# Tuning an antibody Fv against a CUB domain-containing protein

The target was a primate CUB domain-containing protein.

Target sequence: MRLSRAFAWPLLCSIATTVKAPFATAPSDCGGHYTDEYGRIFNYAGPKTECVWIIELNPGEIVTVAIPDLKGFACGKEYVEVLDGPPGSESLDRICKAFSTFYYSSSNIITIKYSREPSHPPTFFEIYYFVDAWSTH

Starting antibody Fv: VH: QVQLVQSGAEVKKPGASVKVSCKASGYTFNLKIIEWVRQAPRQGLEWMGEILLDYPSKRLNQKFKDRVTMTRDTSTSTVYMELSSLRSEDTAVYYCARKDVYVGLDYWGQGTLVTVSS VL: DIVMTQTPLSLSVTPGQPASISCRSSQSLLVSNDVNLLYWYLHKPGQPPQLLIYEGSNRASGVPDRFSGSGSGTDFTLKISRVEAEDVGVYYCMQYLQYPVTFGGGTKVEIK

The predicted pose of the binder on its target:
């Protein structure tokens, strides 16, 4: 129930929330919905311990996710998971290490999840996504 | 060792186009991200865009809008930046640079001087 | 767009004396766990820009330890503990948090 914050700043907040900016360039959020055909996802720096980023391109497009590096990740305390589709879909991998690692969706949707133990601070990452070269849209 | 080698200097007239090449070698990481940055005389550095060498993805600075085009030739490990409808304000040194996830633009090409004059 | 504001516009420094350059961003550059997507470059005429500091405070390979970066969020500082003749040039801060990538206006450092 967050209507009180929306009503506190109704016109400016409404205008801001109706302008769909690509979230691919807003790395401070714990998750989001990304629709640009090329973007970057940075790890969330705040107190939430689980974040979900949904990448949804146009129907018929295939998503490529590239993880250049997960440098400094603490295995056993944090991980990234890549799902082939929306949340709840088949897991392609669950990792705490990566170097030049790529994932490919079977559809136009791929989901990236981050999870950490509450006592472990979030480790920085930069993950790229883009339309795959084999897309037939 | 990463190395970026650019094409040579160009002299153009207003209204023409210029295409600058940047050949990349020595990458150990498969996601090859190339940035384009320019500097006009007595001006600061200005980002023009970025392109992936091995994929069809790019991001252009909307300031240049339809005047800038970036392309690639994967077989020669070369990216290109083309600037059209040249103006005297486009006189600048044009650089390509490697984007590393952690260290930023750590390897730069030697620069390509483009002079736009009548 | 994220606006990067550098001060001062120029410095004239006696060799061996310290120098300090400020960079302020219009938005926070902090992404996680003390990582700020803020970078410092030195640009000498006739050479490509040289990376000095990455992620706010980390010295790039081969950069002398007289260079240091500090700050977080929106306020950043580059310090040169003892300026040498080879340090002459224009210093730029850069953010890579959002597209378009933007640079500060530059700070020219020269020797008295």
């Amino acid at each position: 129930m967050r209507l009180s914050r929306a009503f506190a700043w109704p016109l400016l907040c409404s205008i801001a929330t109706t302008v769909k900016a690509p979230f691919a360039t807003a790395p401070s959020d714990c998750g989001g919905h990304y629709t640009d055909e090329y973007g970057r996802i940075f790890n969330y720096a705040g107190p939430k311990t689980e974040c979900v980023w949904i990448i949804e391109l146009n129907p018929g497009e295939i998503v490529t996710v590239a993880i250049p590096d997960l440098k400094g990740f603490a295995c056993g305390k944090e991980y990234v998971e890549v799902l082939d589709g929306p949340p709840g879909s088949e897991s392609l991998d669950r990792i705490c290490k990566a170097f030049s690692t790529f994932y490919y969706s079977s559809s136009n949707i791929i989901t990236i999840k981050y999870s950490r133990e509450p006592s472990h601070p979030p480790t920085f990452f930069e993950i790229y996504y883009f339309v795959d070269a084999w897309s037939t849209h | 060792q990463v190395q970026l080698v650019q094409s040579g200097a160009e002299v153009k007239k207003p209204g023409a186009s210029v295409k600058v090449s940047c050949k990349a070698s020595g990458y150990t990481f498969n996601l090859k991200i190339i940035e384009w940055v320019r500097q006009a005389p007595r001006q600061g550095l200005e980002w023009m865009g970025e392109i992936l060498l091995d994929y069809p993805s790019k991001r252009l600075n909307q300031k240049f809008k339809d005047r800038v085009t970036m392309t690639r030739d994967t077989s020669t490990s070369t990216v290109y930046m083309e600037l059209s409808s040249l103006r005297s304000e486009d006189t600048a040194v044009y650089y390509c640079a490697r984007k590393d996830v952690y260290v930023g633009l750590d390897y730069w090409g030697q620069g390509t001087l483009v002079t736009v004059s009548s | 767009d994220i606006v990067m504001t550098q001060t001062p516009l120029s410095l004239s420094v006696t060799p061996g004396q310290p120098a300090s350059i400020s960079c302020r961003s219009s938005q926070s550059l902090l992404v996680s766990n003390d990582v700020n997507l803020l970078y410092w470059y030195l640009h000498k005429p006739g050479q490509p820009p040289q990376l000095l500091i990455y992620e706010g405070s980390n010295r790039a390979s081969g950069v002398p330890d007289r260079f240091s970066g500090s700050g977080s969020g929106t306020d950043f500082t580059l310090k040169i503990s003892r300026v040498e003749a080879e340090d002459v040039g224009v210093y730029y801060c850069m953010q890579y948090l959002q597209y378009p990538v933007t640079f500060g206006g530059g700070t020219k450092v020269e020797i008295k």

All structures and binding outcomes here came from computation, not from measurement.

## The heavy-chain surface and the light-chain edge

With HC P56L, in CDR-H2, predicted binding was far weaker than for the starting design, which served as the baseline. (HC and LC denote the antibody's heavy and light chains, each numbered sequentially.) The proline had rested against target A133, whereas the leucine variant could not be placed reliably on the target. Proline restricts the backbone, so its removal may have disturbed the loop's shape.

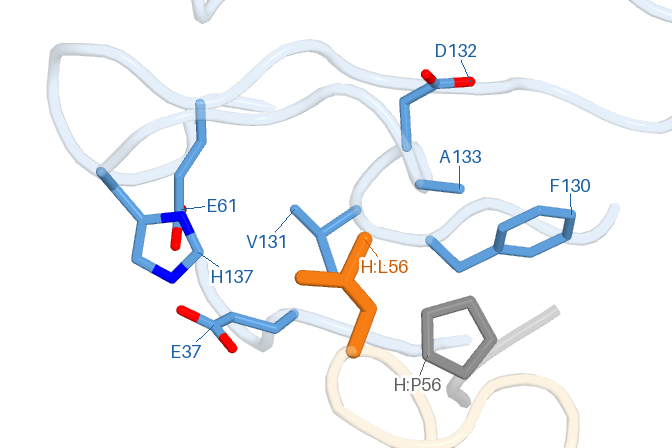
HC P56L, overlaid on the baseline pose near target F130, V131 and A133, with the old side chain in gray, the new one in orange and target residues in blue. In every panel, a dashed line is a polar contact in that particular model; a bond that most other predictions lack is treated as absent in the text.

LC N33L, in CDR-L1, left predicted affinity about the same and was not kept. The asparagine only grazed target P121 and P122, and the leucine made similarly faint contact with target A45 and P121. A hydrophobic side chain probably had little to gain where so little of it met the target.

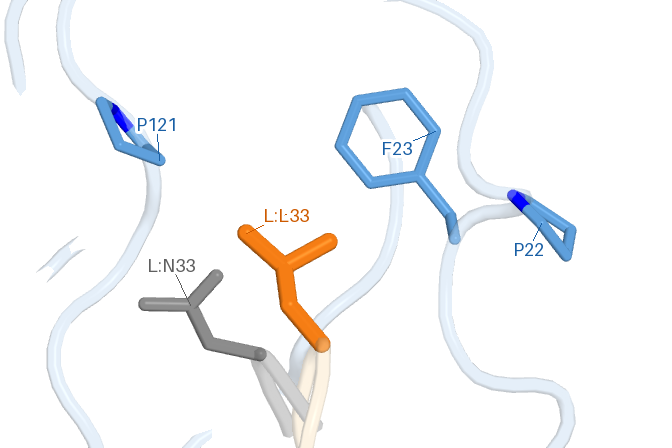
LC N33L near target P22, F23 and P121, with the baseline antibody overlaid on the variant's pose.

HC I33W, in CDR-H1, was predicted to destabilize the complex severely. Isoleucine had lain against target Y128, but tryptophan yielded no dependable binding arrangement. Its large double ring may have been too much for a space suited to a compact, branched side chain.

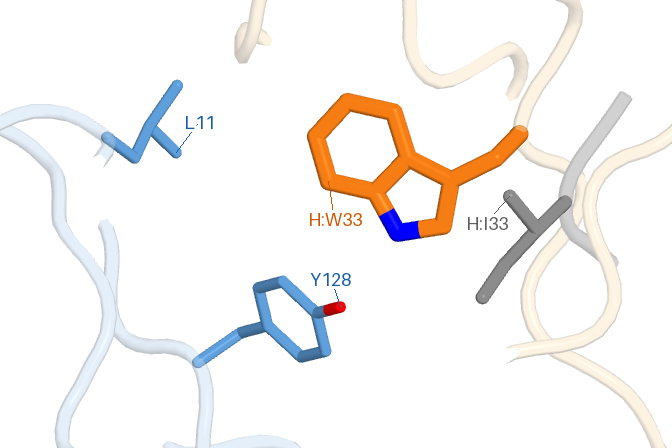
HC I33W with target L11 and Y128.

Predicted affinity fell steeply with HC P56M. In place of a complex with proline beside target A133, there was again no well-defined structure. Flexible methionine fared as poorly as branched leucine, suggesting that this position needed proline's backbone constraint, its small size, or both.

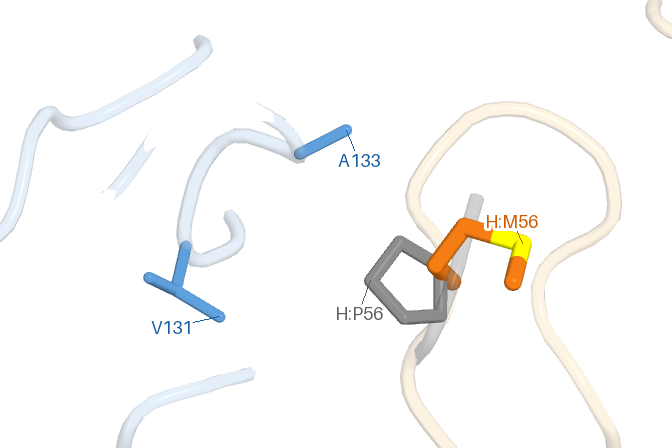
HC P56M, overlaid on the baseline pose beside target V131 and A133.

HC Y55H, in CDR-H2, was computed to be roughly neutral, so tyrosine stayed. The tyrosine had contacted target F102 and F130. The smaller histidine ring kept only F130, while HC L31 picked up a contact with target F102, which may have made up the difference.

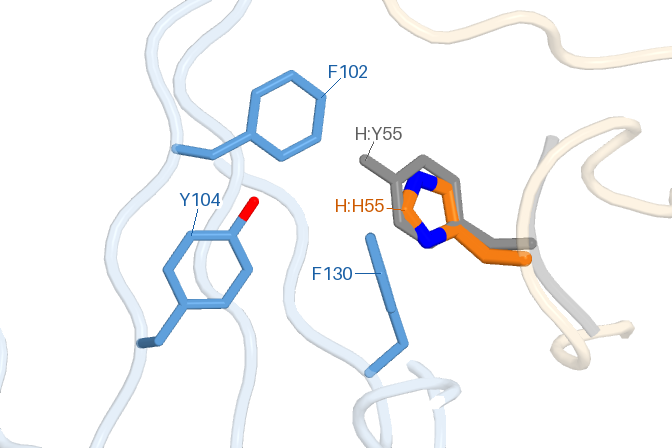
HC Y55H among target F102, Y104 and F130.

HC L31R, in CDR-H1, made predicted binding much weaker. Leucine had nestled against the rings of target Y128 and F130, and with arginine the antibody's placement became uncertain. A likely reason is the cost of pulling a long, charged side chain out of water and onto a largely nonpolar patch.

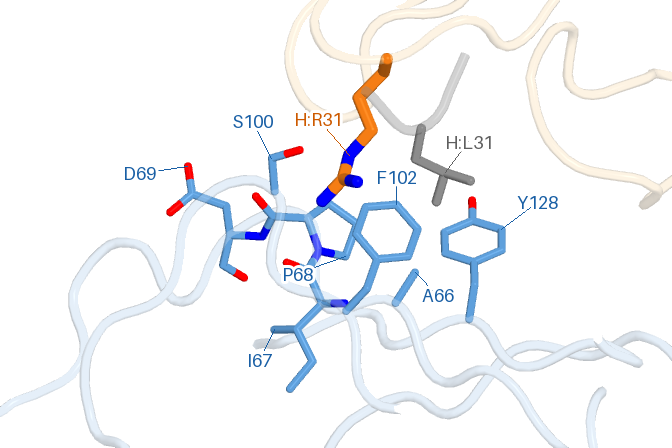
HC L31R, overlaid on the baseline pose near target A66, P68, F102 and Y128.

HC L52K, in CDR-H2, was computed to be highly unfavorable. The leucine had bridged target Y38 and F130, while the lysine variant gave no trustworthy complex to inspect. Here too, a charge probably suited the aromatic surface poorly, and the starting design remained the baseline.

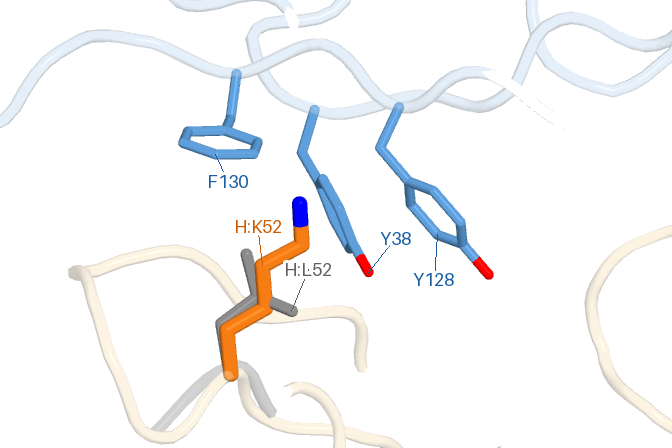
HC L52K, overlaid on the baseline pose with target Y38, Y128 and F130.

Predicted affinity held about level with HC S57F, in CDR-H2, and the substitution was not retained. Serine had touched only target Y38, while phenylalanine also reached G39, Y128 and F130. However, HC E50 lost its hydrogen bond and packing with target Y38, HC L31 lost target F130, and HC K99 came close to the similarly charged target R40. The ring's new contacts seem to have been offset by these disturbances.

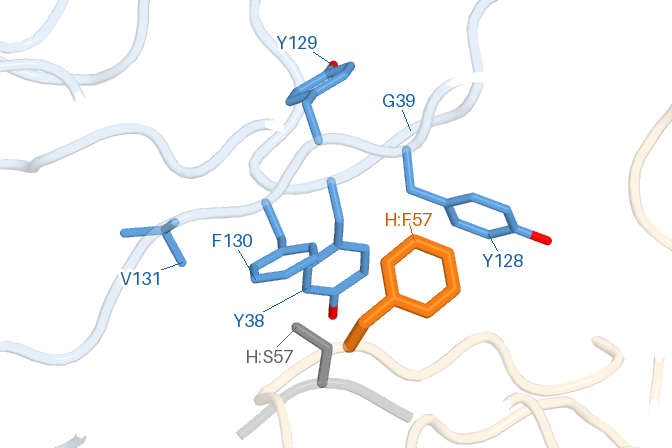
HC S57F with target Y38, G39, Y128 and F130.

## The CDR3 loops

HC Y102F made little difference to predicted binding and was set aside. This CDR-H3 tyrosine had contacted target D69, K71 and F124, and hydrogen-bonded to the K71 backbone. Phenylalanine, lacking the hydroxyl, retained only the D69 contact. The contacts alone did not explain why those losses cost so little.

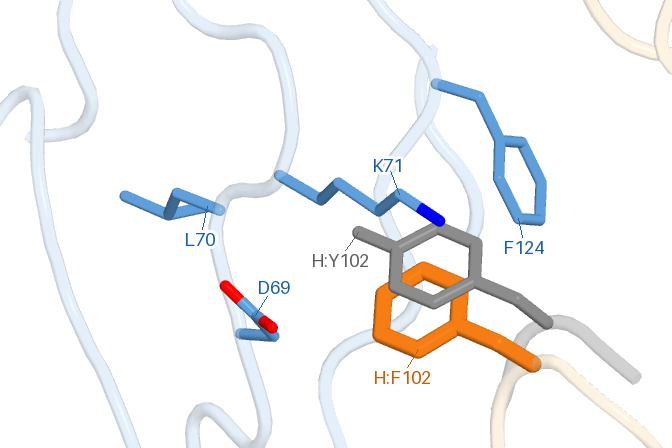
HC Y102F beside target D69, K71 and F124.

With HC K99T, also in CDR-H3, predicted affinity decreased. Lysine had formed a salt bridge with target E126, whereas the short, neutral threonine merely brushed target Y128. A hydrogen bond appeared between HC S57 and the backbone of target V131, but apparently could not replace the charge pair.

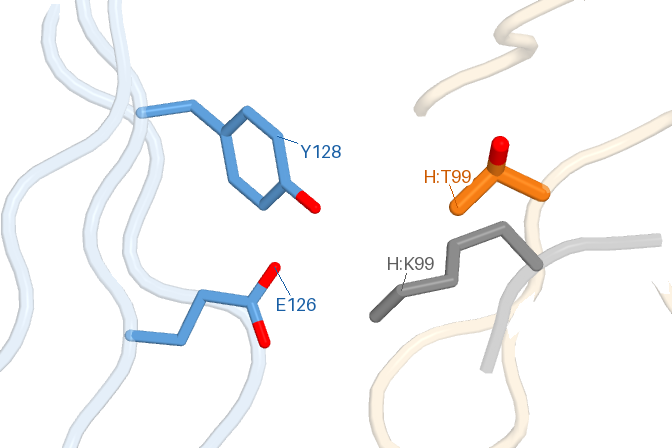
HC K99T with target E126 and Y128.

LC L97N, in CDR-L3, was predicted to destabilize the complex greatly. Leucine had fitted against target P27 and F42 while its backbone hydrogen-bonded to target R40. Asparagine only skimmed R40 and F42, the antibody shifted on the target, and HC N30 lost contact with target F102. The leucine's nonpolar packing may therefore have helped to orient the whole Fv.

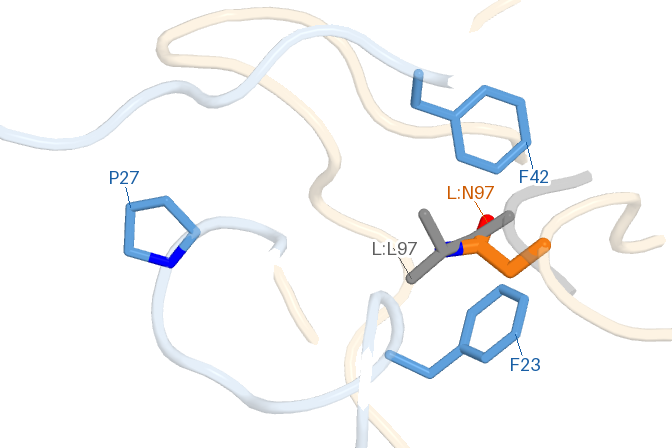
LC L97N near target F23, P27 and F42.

## CDR-H2, CDR-L1 and CDR-H3 along the target's strands and loops

Predicted affinity rose with HC S57A, and this variant became the baseline. Alanine kept serine's contact with target Y38 and added one with F130, without the losses nearby that phenylalanine had caused. Together, the two variants suggested that this spot rewarded a nonpolar side chain small enough to leave its neighbors undisturbed.

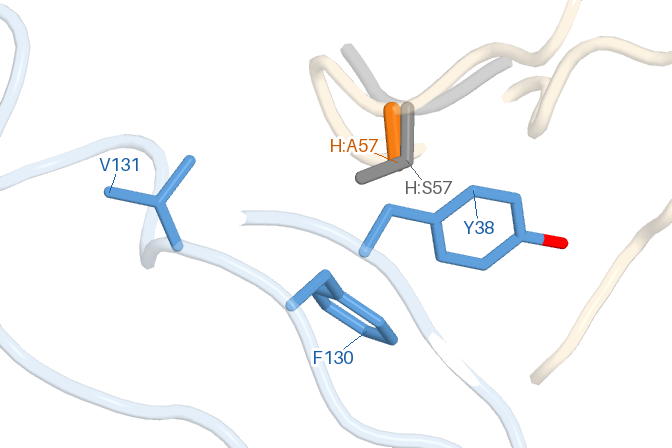
HC S57A beside target Y38, F130 and V131.

Adding LC S32A, in CDR-L1, made predicted binding stronger, and both alanines were carried forward. In the HC S57A baseline, the serine made only glancing contact with target A45 and F124. Alanine settled against target N43 and P122 and formed a backbone-to-backbone hydrogen bond with N43. Next door, LC N33 gained the same kind of bond with target P122, plus a contact with T123. Removing the hydroxyl may have let the loop lie close enough to pair its backbone with the target's.

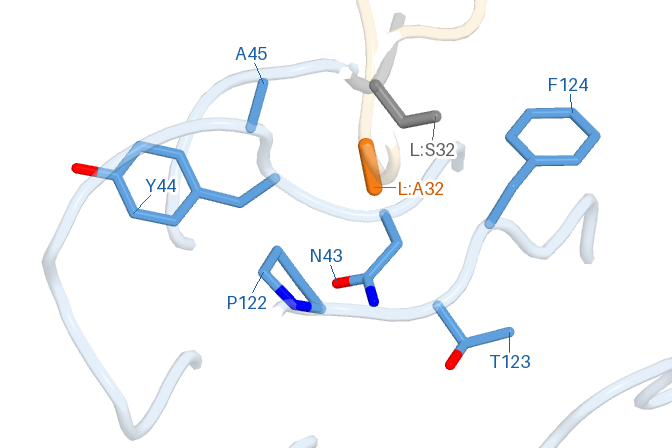
LC S32A among target N43, A45, P122 and F124.

HC D100E, in CDR-H3, was computed to be favorable and joined the baseline. Neither aspartate nor the longer glutamate touched the target consistently, so the effect was probably indirect, perhaps through loop shape. HC Y102 gave up its packing against target K71, but gained contact with target F125 and a hydrogen bond from its own backbone to target E126. HC R59 also gained packing against target D36.

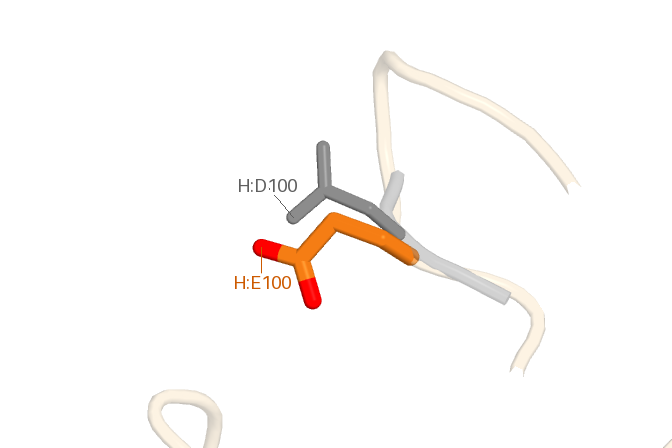
HC D100E, with no target residue near enough to be shown.

Against that baseline, HC Y55W left predicted affinity essentially unchanged and was not adopted. Tryptophan met target F102 and F130, just as tyrosine had. Since histidine had also been neutral, this position appeared to tolerate aromatic rings of quite different sizes.

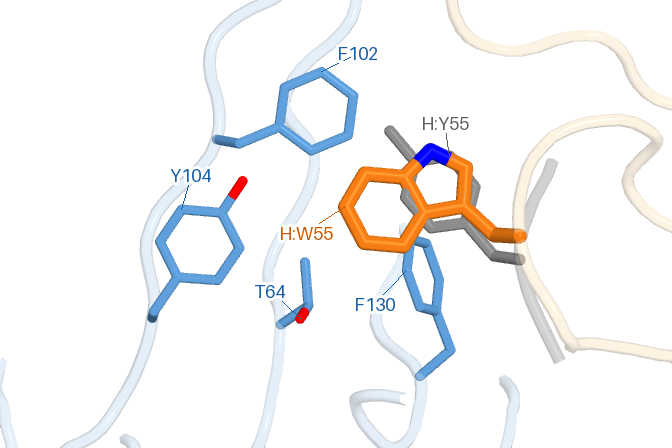
HC Y55W with target T64, F102, Y104 and F130.

## The whole interface

The best design combined HC S57A, HC D100E and LC S32A. Its predicted binding was far stronger than that of the starting Fv, and its interface was modelled with confidence.

Its sequence: VH: QVQLVQSGAEVKKPGASVKVSCKASGYTFNLKIIEWVRQAPRQGLEWMGEILLDYPAKRLNQKFKDRVTMTRDTSTSTVYMELSSLRSEDTAVYYCARKEVYVGLDYWGQGTLVTVSS VL: DIVMTQTPLSLSVTPGQPASISCRSSQSLLVANDVNLLYWYLHKPGQPPQLLIYEGSNRASGVPDRFSGSGSGTDFTLKISRVEAEDVGVYYCMQYLQYPVTFGGGTKVEIK

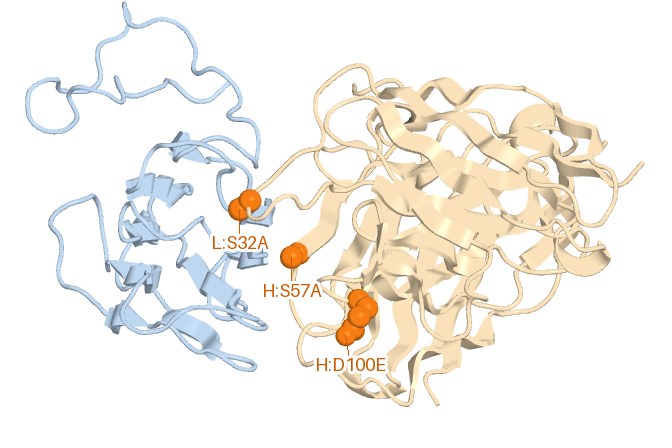
The whole final complex, with the target in pale blue, the antibody in pale orange and the side chains of HC S57A, HC D100E and LC S32A as orange spheres.

The predictions favored nonpolar cover for the target's aromatic strand residues Y38, F102, Y128 and F130. That meant leucines at HC 31 and 52, isoleucine at HC 33 and a small alanine at HC 57, with proline retained at HC 56 and some freedom of ring size at HC 55. On the light chain, they favored leucine at LC 97 against target P27 and F42, and alanine at LC 32, where the antibody and target backbones paired.

Among charged residues, they favored lysine at HC 99 opposite target E126 and, probably indirectly, glutamate at HC 100. The modelled interface also paired HC R59 with target D36, HC E50 with target Y38 and LC Y99 with target R40, although no variant changed those residues. The substitutions to avoid, by these predictions, were positive charges at HC 31 or 52, tryptophan's bulk at HC 33, longer side chains in place of HC P56, a polar replacement for LC L97, and loss of the HC K99 salt bridge.